# Mutating a minibinder against diaminopimelate epimerase

The target is diaminopimelate epimerase from Bacillota, possibly a single domain of it: MAQELVFHKYQGSDSDYLVYDINKNHMELNDSMVRKIRNRSFGADLAGILVGPFVENGDISMKIYDAENVDGNVGIRAFSRYLKDAGYVKNGNCVFRTPSGYVSVNEEENKEEFYQTKIYCWC

The starting design is an 89-residue minibinder: QYISASNLVELGKEGIKDGDALVLLIDEDDDDIVLFPVHDINLNKNQKVEDLSVKELARLFLSVLKKNKDKFKPEEYKKMYDFLIKQIQ

In silico complex, binder last:
């Protein structure tokens, strides 16, 4: 039985990222689904699939499925743009947790800053 | 040259902009998947892809597939055609 999955495409530095919003889709992605997507779609043009936003106590986080890039910087700006486009955050600094730590993205100033922990700043 | 039947994103690749939605029909029990860029399926301005049923999406995807039949290997076209028809039934 077929199921519908909706992604949003964003171009990164050299390749594309797909954002999968877990709050607007019915299915949770798993490794099997991601393998099917990678094997059947985009091929070498897909840098990764960005999954989220996960929201807990006002803290936003995301997951990365990346077949070609294993470092933690994949799609940081792409995810930030999605959060703004979808209305999760306003203009200015967009702060969220990645697998590599917290990042603050200011698209208007073309800045990204990484932090090991953000909890101190949220208080 | 031919385009992969399991990935119609190649048809609309040059027209896909940042923020654009891409819709996948995936079979939980099978390896068949179909990915379509939403802008290629000619949604009305008032339609949202998340509001369409699988049957409605399959009909729209089938229209795109038929218009581009010559871009696919015959066996791949048939596989995708049969998959979409199954969703419409």
């Amino acid at each position: 039985m077929a199921q519908e999955l909706v992604f949003h495409k964003y171009q990164g530095s050299d390749s594309d990222y797909l954002v999968y919003d877990i709050n607007k889709n019915h299915m949770e992605l798993n490794d099997s689904m991601v393998r099917k997507i990678r094997n059947r779609s985009f091929g070498a043009d897909l840098a990764g699939i960005l999954v989220g936003p996960f929201v807990e106590n006002g803290d936003i986080s995301m997951k990365i499925y990346d077949a070609e890039n294993v470092d933690g910087n994949v799609g940081i700006r792409a995810f930030s743009r999605y959060l703004k486009d979808a209305g999760y955050v306003k203009n200015g600094n967009c702060v969220f947790r990645t697998p590599s730590g917290y990042v603050s993205v200011n698209e208007e100033e073309n800045k990204e800053e990484f932090y090991q922990t953000k909890i101190y700043c949220w208080c | 040259q031919y385009i992969s039947a399991s990935n119609l994103v190649e048809l609309g690749k040059e027209g896909i902009k940042d923020g654009d939605a891409l819709v996948l029909l995936i079979d939980e029990d099978d390896d068949d998947i179909v990915l379509f860029p939403v802008h290629d399926i000619n949604l009305n301005k008032n339609q949202k892809v998340e509001d369409l049923s699988v049957k409605e999406l399959a009909r729209l995807f089938l229209s795109v597939l038929k218009k581009n039949k010559d871009k696919f290997k015959p066996e791949e076209y048939k596989k995708m055609y049969d998959f979409l028809i199954k969703q419409i039934q």

The binder's first strand pairs with the target's N-terminal strand through backbone hydrogen bonds to target Q3, L5, F7 and K9. Beside this strand, the target offers hydrophobic side chains (M33, I37, F42) and basic ones (K36, R40, R81).

All structures and effects here come from computational prediction, so real binding may differ. Each mutant is compared with the reference, the best design so far, and its mutations are carried forward only if it replaces that reference. Residues belong to the binder unless marked as the target's.

## A21K, L25V and I33L

This mutant is predicted to destabilize the complex severely. In the reference, A21 grazes the target strand, L25 rests on target E4 and I33 on target K36. Two of the mutations are conservative, but the mutant has no reliable pose to show which change matters.

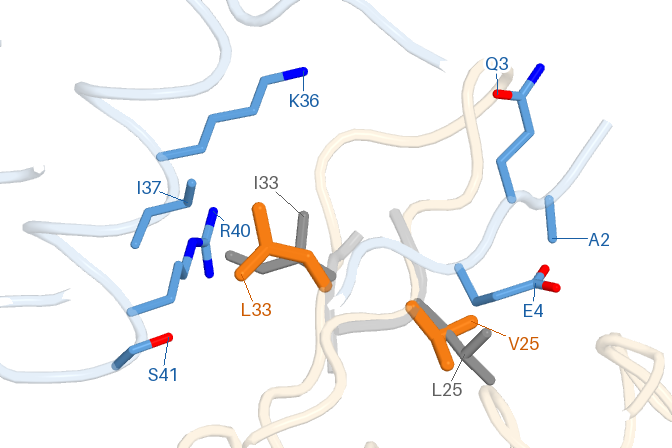
I33L and L25V near target E4 and K36, with old side chains gray, new ones orange and target residues blue. Here and below, any dashes link polar atoms that lie close in one sampled model; a bond that most other predictions lack is treated as absent in the text.

## D20N, E28R and L57E

Strong destabilization is predicted here too, and the binder's placement becomes uncertain. Originally, D20 pairs with the backbone of target K9, E28 hydrogen-bonds to target Q3, and L57 lies against target E4. A glutamate at 57 might repel that acidic neighbour.

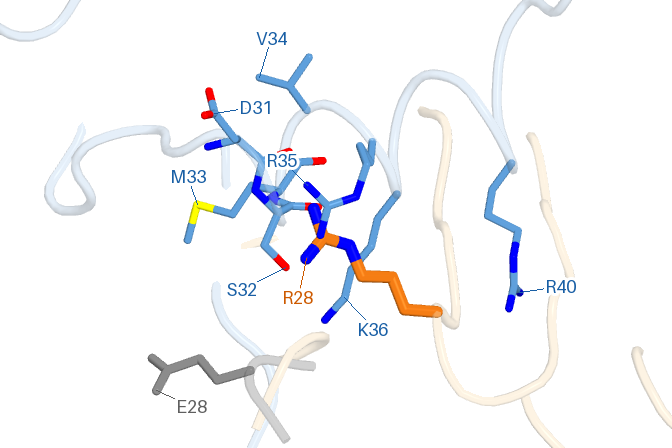
E28R, overlaid on the reference pose, near target S32, M33 and K36.

## K13R, L22Y and F83V

Together these are predicted to destabilize the complex greatly, leaving no trustworthy pose. In the reference, K13 forms a salt bridge with target D45, L22 contacts target K9 and F42, and F83 covers target A2. Tyrosine may crowd the paired strands, while valine may fall short of target A2.

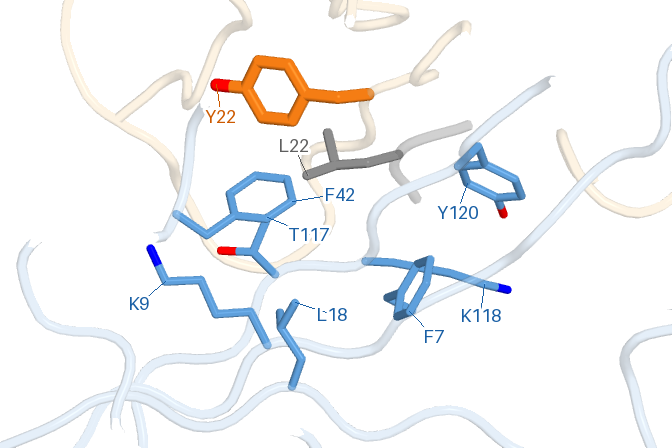
L22Y with target F7, K9, L18 and F42.

## L22I and D31N

This pair is predicted to stabilize the complex, and the mutant becomes the reference. I22 keeps the backbone bond to target F7 and the contact with target F42, but leaves target K9. Position 31, formerly just within reach of target K36 and R40, makes no lasting contact.

Elsewhere, N7 and E10 gain hydrogen bonds to target S41, while K13 loses its salt bridge. Isoleucine is β-branched and favors strands, so it may steady the pairing, although its effect cannot be separated from that of D31N.

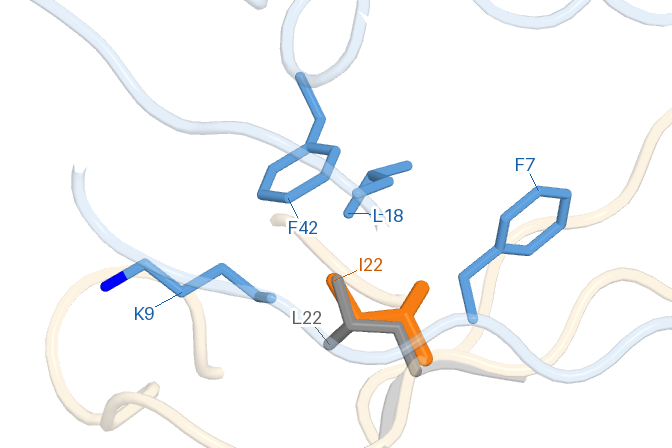
L22I beside target F7, K9 and F42.

## E10K and I16L

These mutations are predicted to destabilize the complex. E10 hydrogen-bonds to target S41 and the backbone of target F42, whereas K10 holds no contact. I16 lies against target K9 and F42, whereas L16 only brushes the lysine. Either loss could matter: a lysine side chain cannot accept hydrogen bonds as glutamate does, and leucine differs from isoleucine in shape.

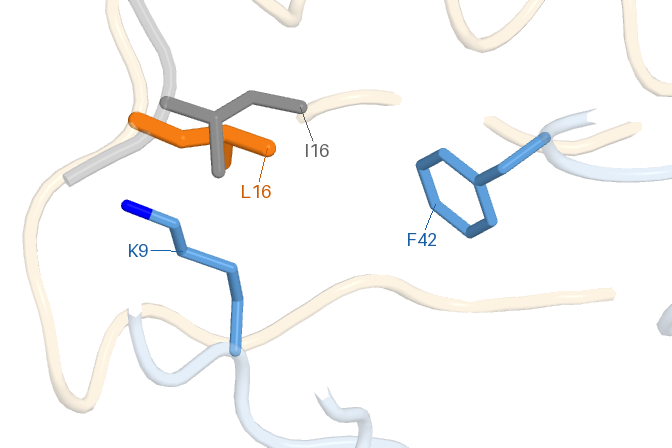
I16L beside target K9 and F42.

## K17G and G19E

The prediction is a far less stable complex with no dependable pose. K17 hardly reaches the target, but the backbone of G19 bonds to target H8 and K9. Glycine fits tight spaces and unusual backbone angles, so replacing it may disturb this end of the strand.

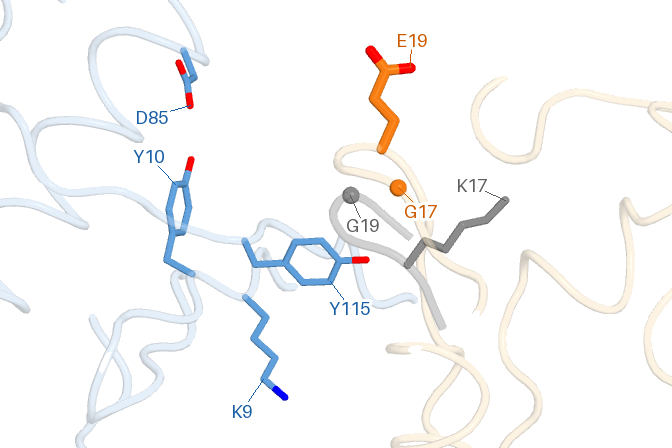
G19E and K17G with target K9, Y10 and D85.

## I26S and L35W

Predicted stability is essentially unchanged, so the reference stays. I26 pairs with the backbone of target Q3 and nestles among target L5, M27 and M33, while L35 leans on target R40. The binder shifts, and neither S26 nor W35 keeps a steady contact. The contacts do not explain why these losses cost so little.

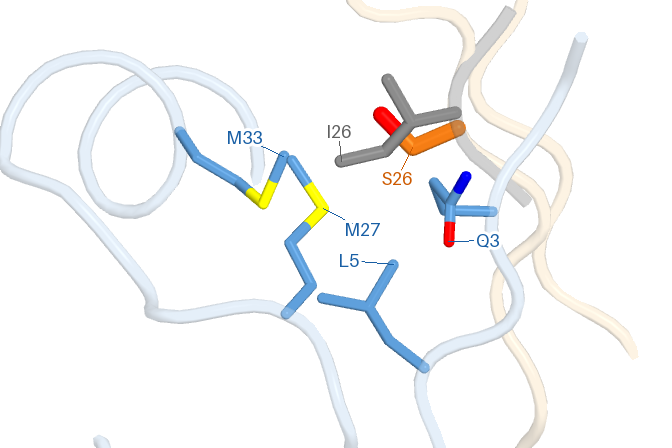
I26S with target Q3, L5, M27 and M33.

## D18I and I33W

This mutant is predicted to destabilize the complex sharply and cannot be placed reliably. D18 forms salt bridges with target K9 and R81 and a hydrogen bond to the backbone of target Q11. An isoleucine side chain can make none of these, a plausible cause, though tryptophan may also fit poorly where I33 meets target K36.

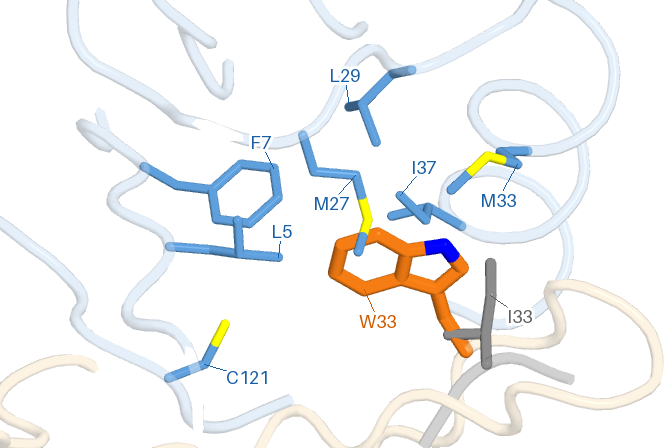
I33W with target L5, F7, M33 and I37.

## D20H and I22V

A large destabilization is predicted, with no clear binding arrangement. D20 and I22 pair through their backbones with target K9 and F7. Both replacements could in principle keep those bonds, so the cause may be the lost charge or valine's shorter reach toward target F42.

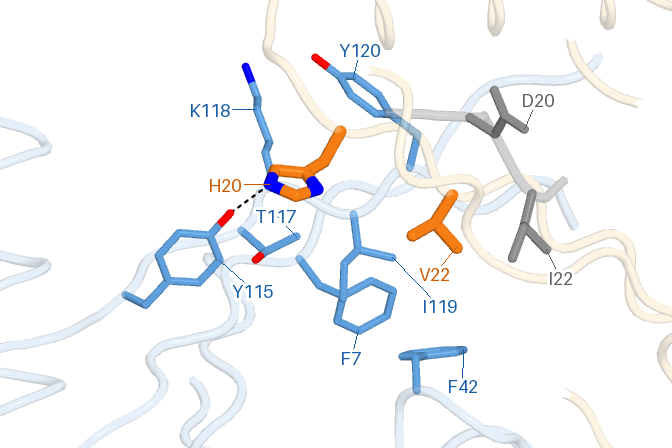
I22V and D20H with target F7, F42 and Y120.

## I22R and I26Y

The complex is predicted to be heavily destabilized, and its geometry is unresolved. Both isoleucines occupy hydrophobic surroundings, I22 by target F42 and I26 by target L5, M27 and M33. A charged arginine or a bulky tyrosine may be hard to accommodate there.

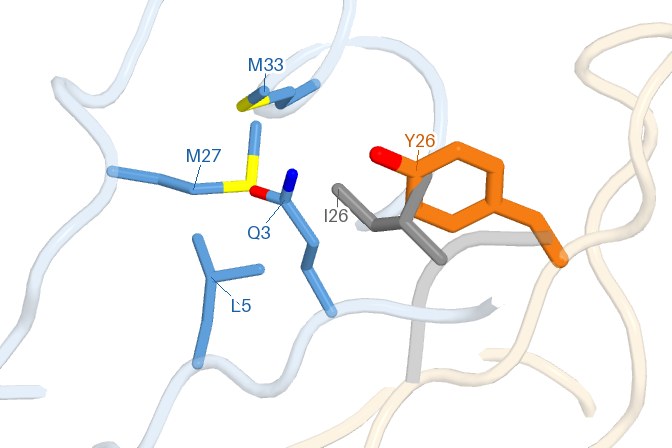
I26Y, overlaid on the reference pose, with target L5, M27 and M33.

## K13Y, V23A and I26L

These three are predicted to destabilize the complex greatly. In the reference, K13 has no lasting contact, V23 skims target L5 and V6, and I26 sits against target L5, M27 and M33. Alanine might weaken the strand, but without a credible pose the cause remains open.

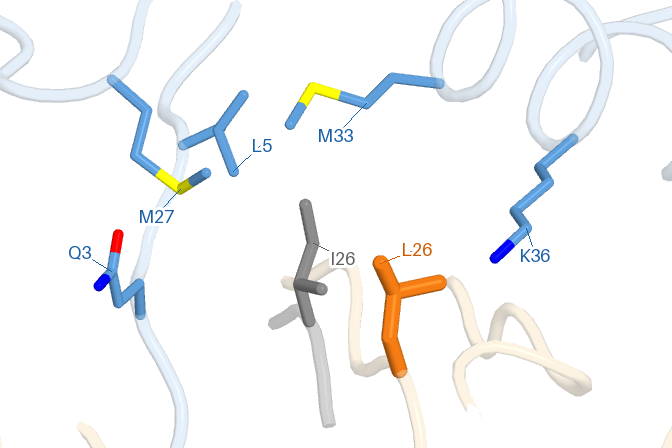
I26L, overlaid on the reference pose, with target Q3, L5 and M33.

## G19M and L35K

Severe destabilization is predicted, and no convincing pose emerges. Methionine adds a side chain where G19 bonds to target H8 and K9, and lysine brings positive charge where L35 touches target R40. This second setback involving G19 suggests, without proving, that glycine matters there.

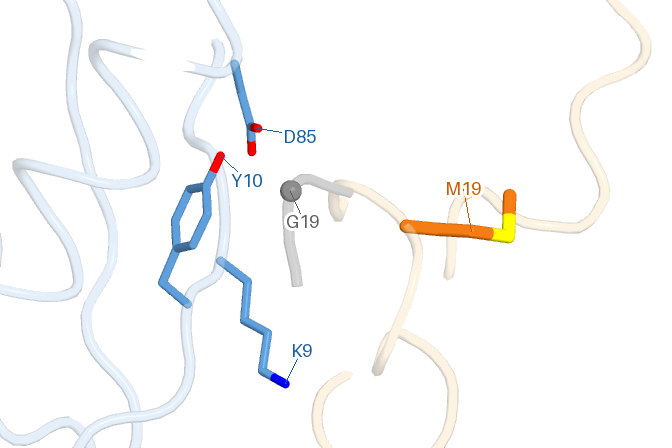
G19M, overlaid on the reference pose, near target K9, Y10 and D85.

## L24H, I33Y and Q87Y

This combination is predicted to destabilize the complex strongly, leaving the binder's position in doubt. L24 normally lies among target L5, F7 and I37, a nonpolar setting that probably suits histidine poorly. The tyrosines also add bulk where I33 meets target K36 and Q87 bonds to the backbone of target A2.

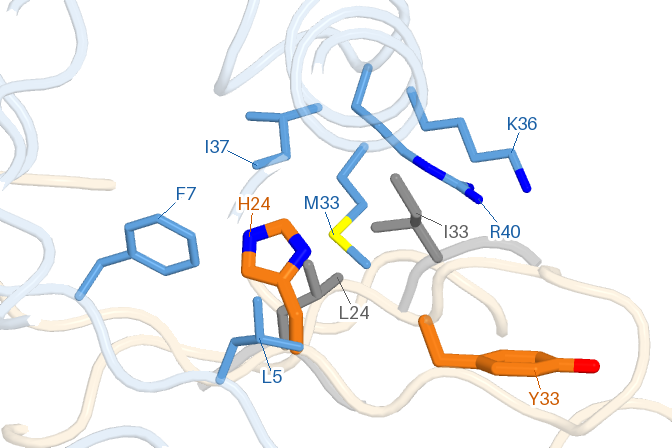
L24H and I33Y, overlaid on the reference pose, with target L5, F7, K36 and I37.

## E28R and I33Q

Again the predicted complex is far less stable and has no reliable pose. E28 only grazes target M1, while I33 rests against target K36. Every mutant altering I33 has fared badly, hinting that its shape supports the interface or the binder's fold, but each also carries other mutations.

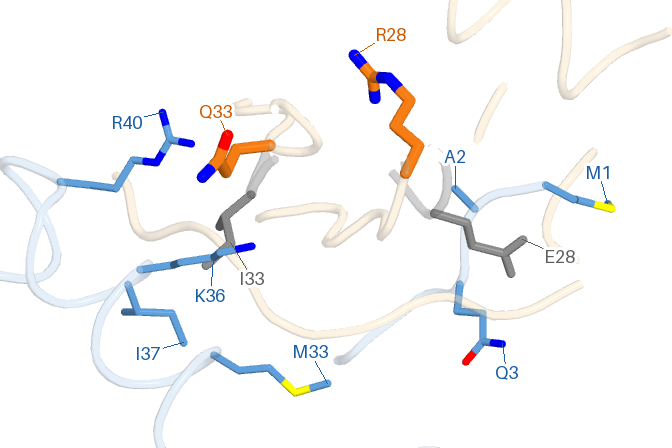
I33Q and E28R, overlaid on the reference pose, with target M1, Q3 and K36.

## L8Y, L24M and D32P

This mutant is predicted to stabilize the complex and becomes the reference. Where L8 has no steady contact, Y8 hydrogen-bonds to target D16 and touches target F42. M24 preserves leucine's contacts with target L5, F7 and I37. P32 settles against target K36, I37 and R40, a surface D32 scarcely reaches.

The new contacts at 8 and 32 may outweigh the lost hydrogen bonds from N7 and E10 to target S41, and proline may also stiffen its loop. No single mutation can be given the credit.

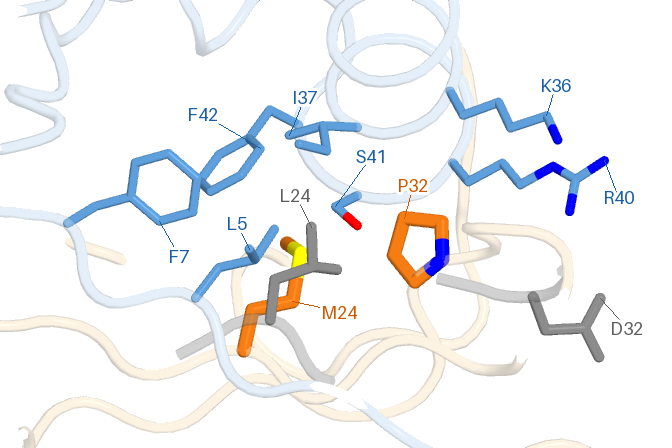
L24M and D32P with target L5, F7, K36, I37 and R40.

## I26L and M80K

Further stabilization is predicted, and both mutations join the reference. L26 retains the backbone bond to target Q3 and the contact with target L5, while trading packing against target Q3 and M27 for target M33. Y8 leaves target F42 and spreads over target D16, L18 and D45.

M80 has no steady target contact, and K80 sits near the like charge of target R40, so the repacking seems the likelier benefit. I26L also appears in the much poorer mutant with K13Y and V23A, which shows how little a combined result says about one mutation.

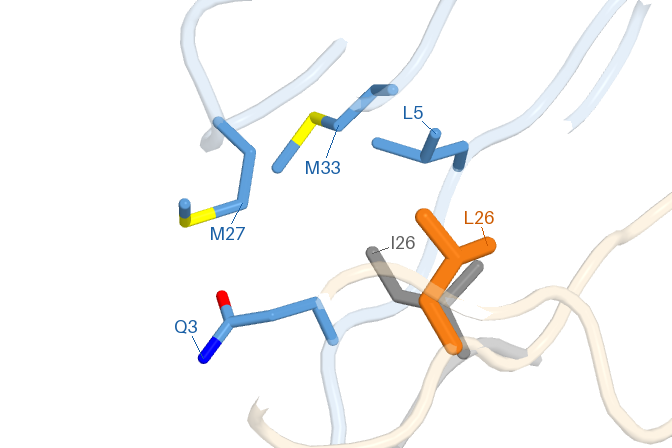
I26L with target Q3, L5, M27 and M33.

## M24E and L26A

These mutations are predicted to destabilize the complex greatly. The binder adopts a different pose, and positions 24 and 26 lose their backbone bonds to target L5 and Q3. E24 instead forms a salt bridge with target R40 and hydrogen bonds to target S41 and Y120, while A26 touches target R40. The new polar contacts apparently cannot replace the original pairing and hydrophobic packing.

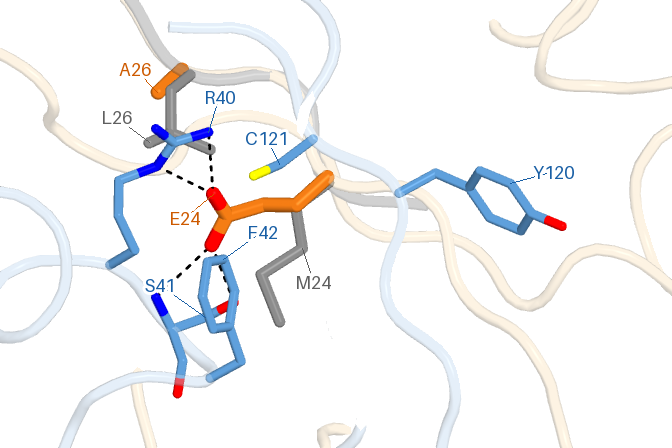
M24E and L26A, with the old binder overlaid on the new pose, near target R40, S41, F42 and Y120.

## S6I, Y8L and D29Q

Destabilization is predicted for this mutant. L8 contacts target R40 and L46, but gives up tyrosine's hydrogen bond to target D16 and most of its packing. I6 gains contacts with target K9 and D16, and Q29 keeps the backbone bond to target K36. Losing tyrosine is a plausible cause, though the salt bridge from K13 to target D16 also disappears.

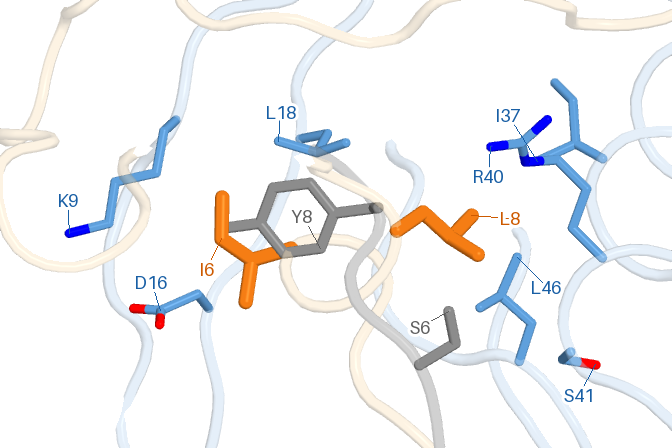
Y8L and S6I with target K9, D16, R40 and L46.

## The final design

The best design is the reference established by I26L and M80K: QYISASNYVELGKEGIKDGDAIVMLLDEDDNPIVLFPVHDINLNKNQKVEDLSVKELARLFLSVLKKNKDKFKPEEYKKKYDFLIKQIQ

It carries L8Y, L22I, L24M, I26L, D31N, D32P and M80K, and is predicted to form a far more stable complex than the starting design.

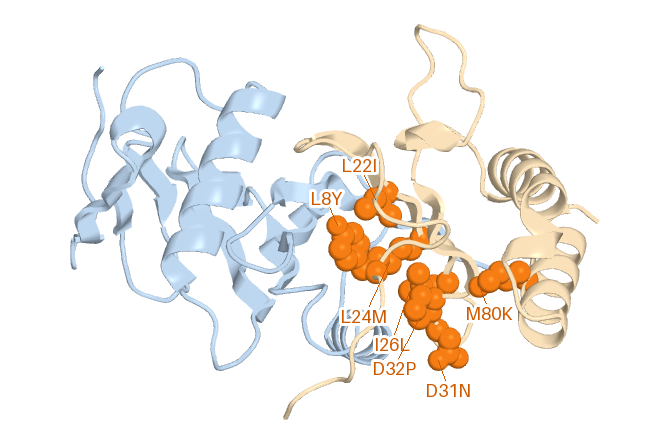
The final complex, with the target pale blue, the binder pale orange and side chains that differ from the start as orange spheres.

## What this target wants from a binder

The predictions favor a binder strand whose positions 19, 20, 22, 24 and 26 pair with the target backbone from Q3 to K9. They favor glycine at 19 and medium-sized hydrophobic side chains along the strand: isoleucine at 22, methionine or leucine at 24 against target F7 and I37, and leucine or isoleucine at 26 against target L5 and M33. Position 26 seems less strict, since serine is tolerated alongside L35W.

Around the strand, the favored design places an acidic D18 by target K9 and R81, a hydrogen-bonding aromatic Y8 by target D16, an acidic E10 by target R40, and P32 against the target helix.

The predictions argue against charged or polar residues at 22 and 24, against added positive charge at 10 or 35, and against replacing D18, G19, D20 or I33. Because every mutant combines mutations, each of these preferences remains an inference.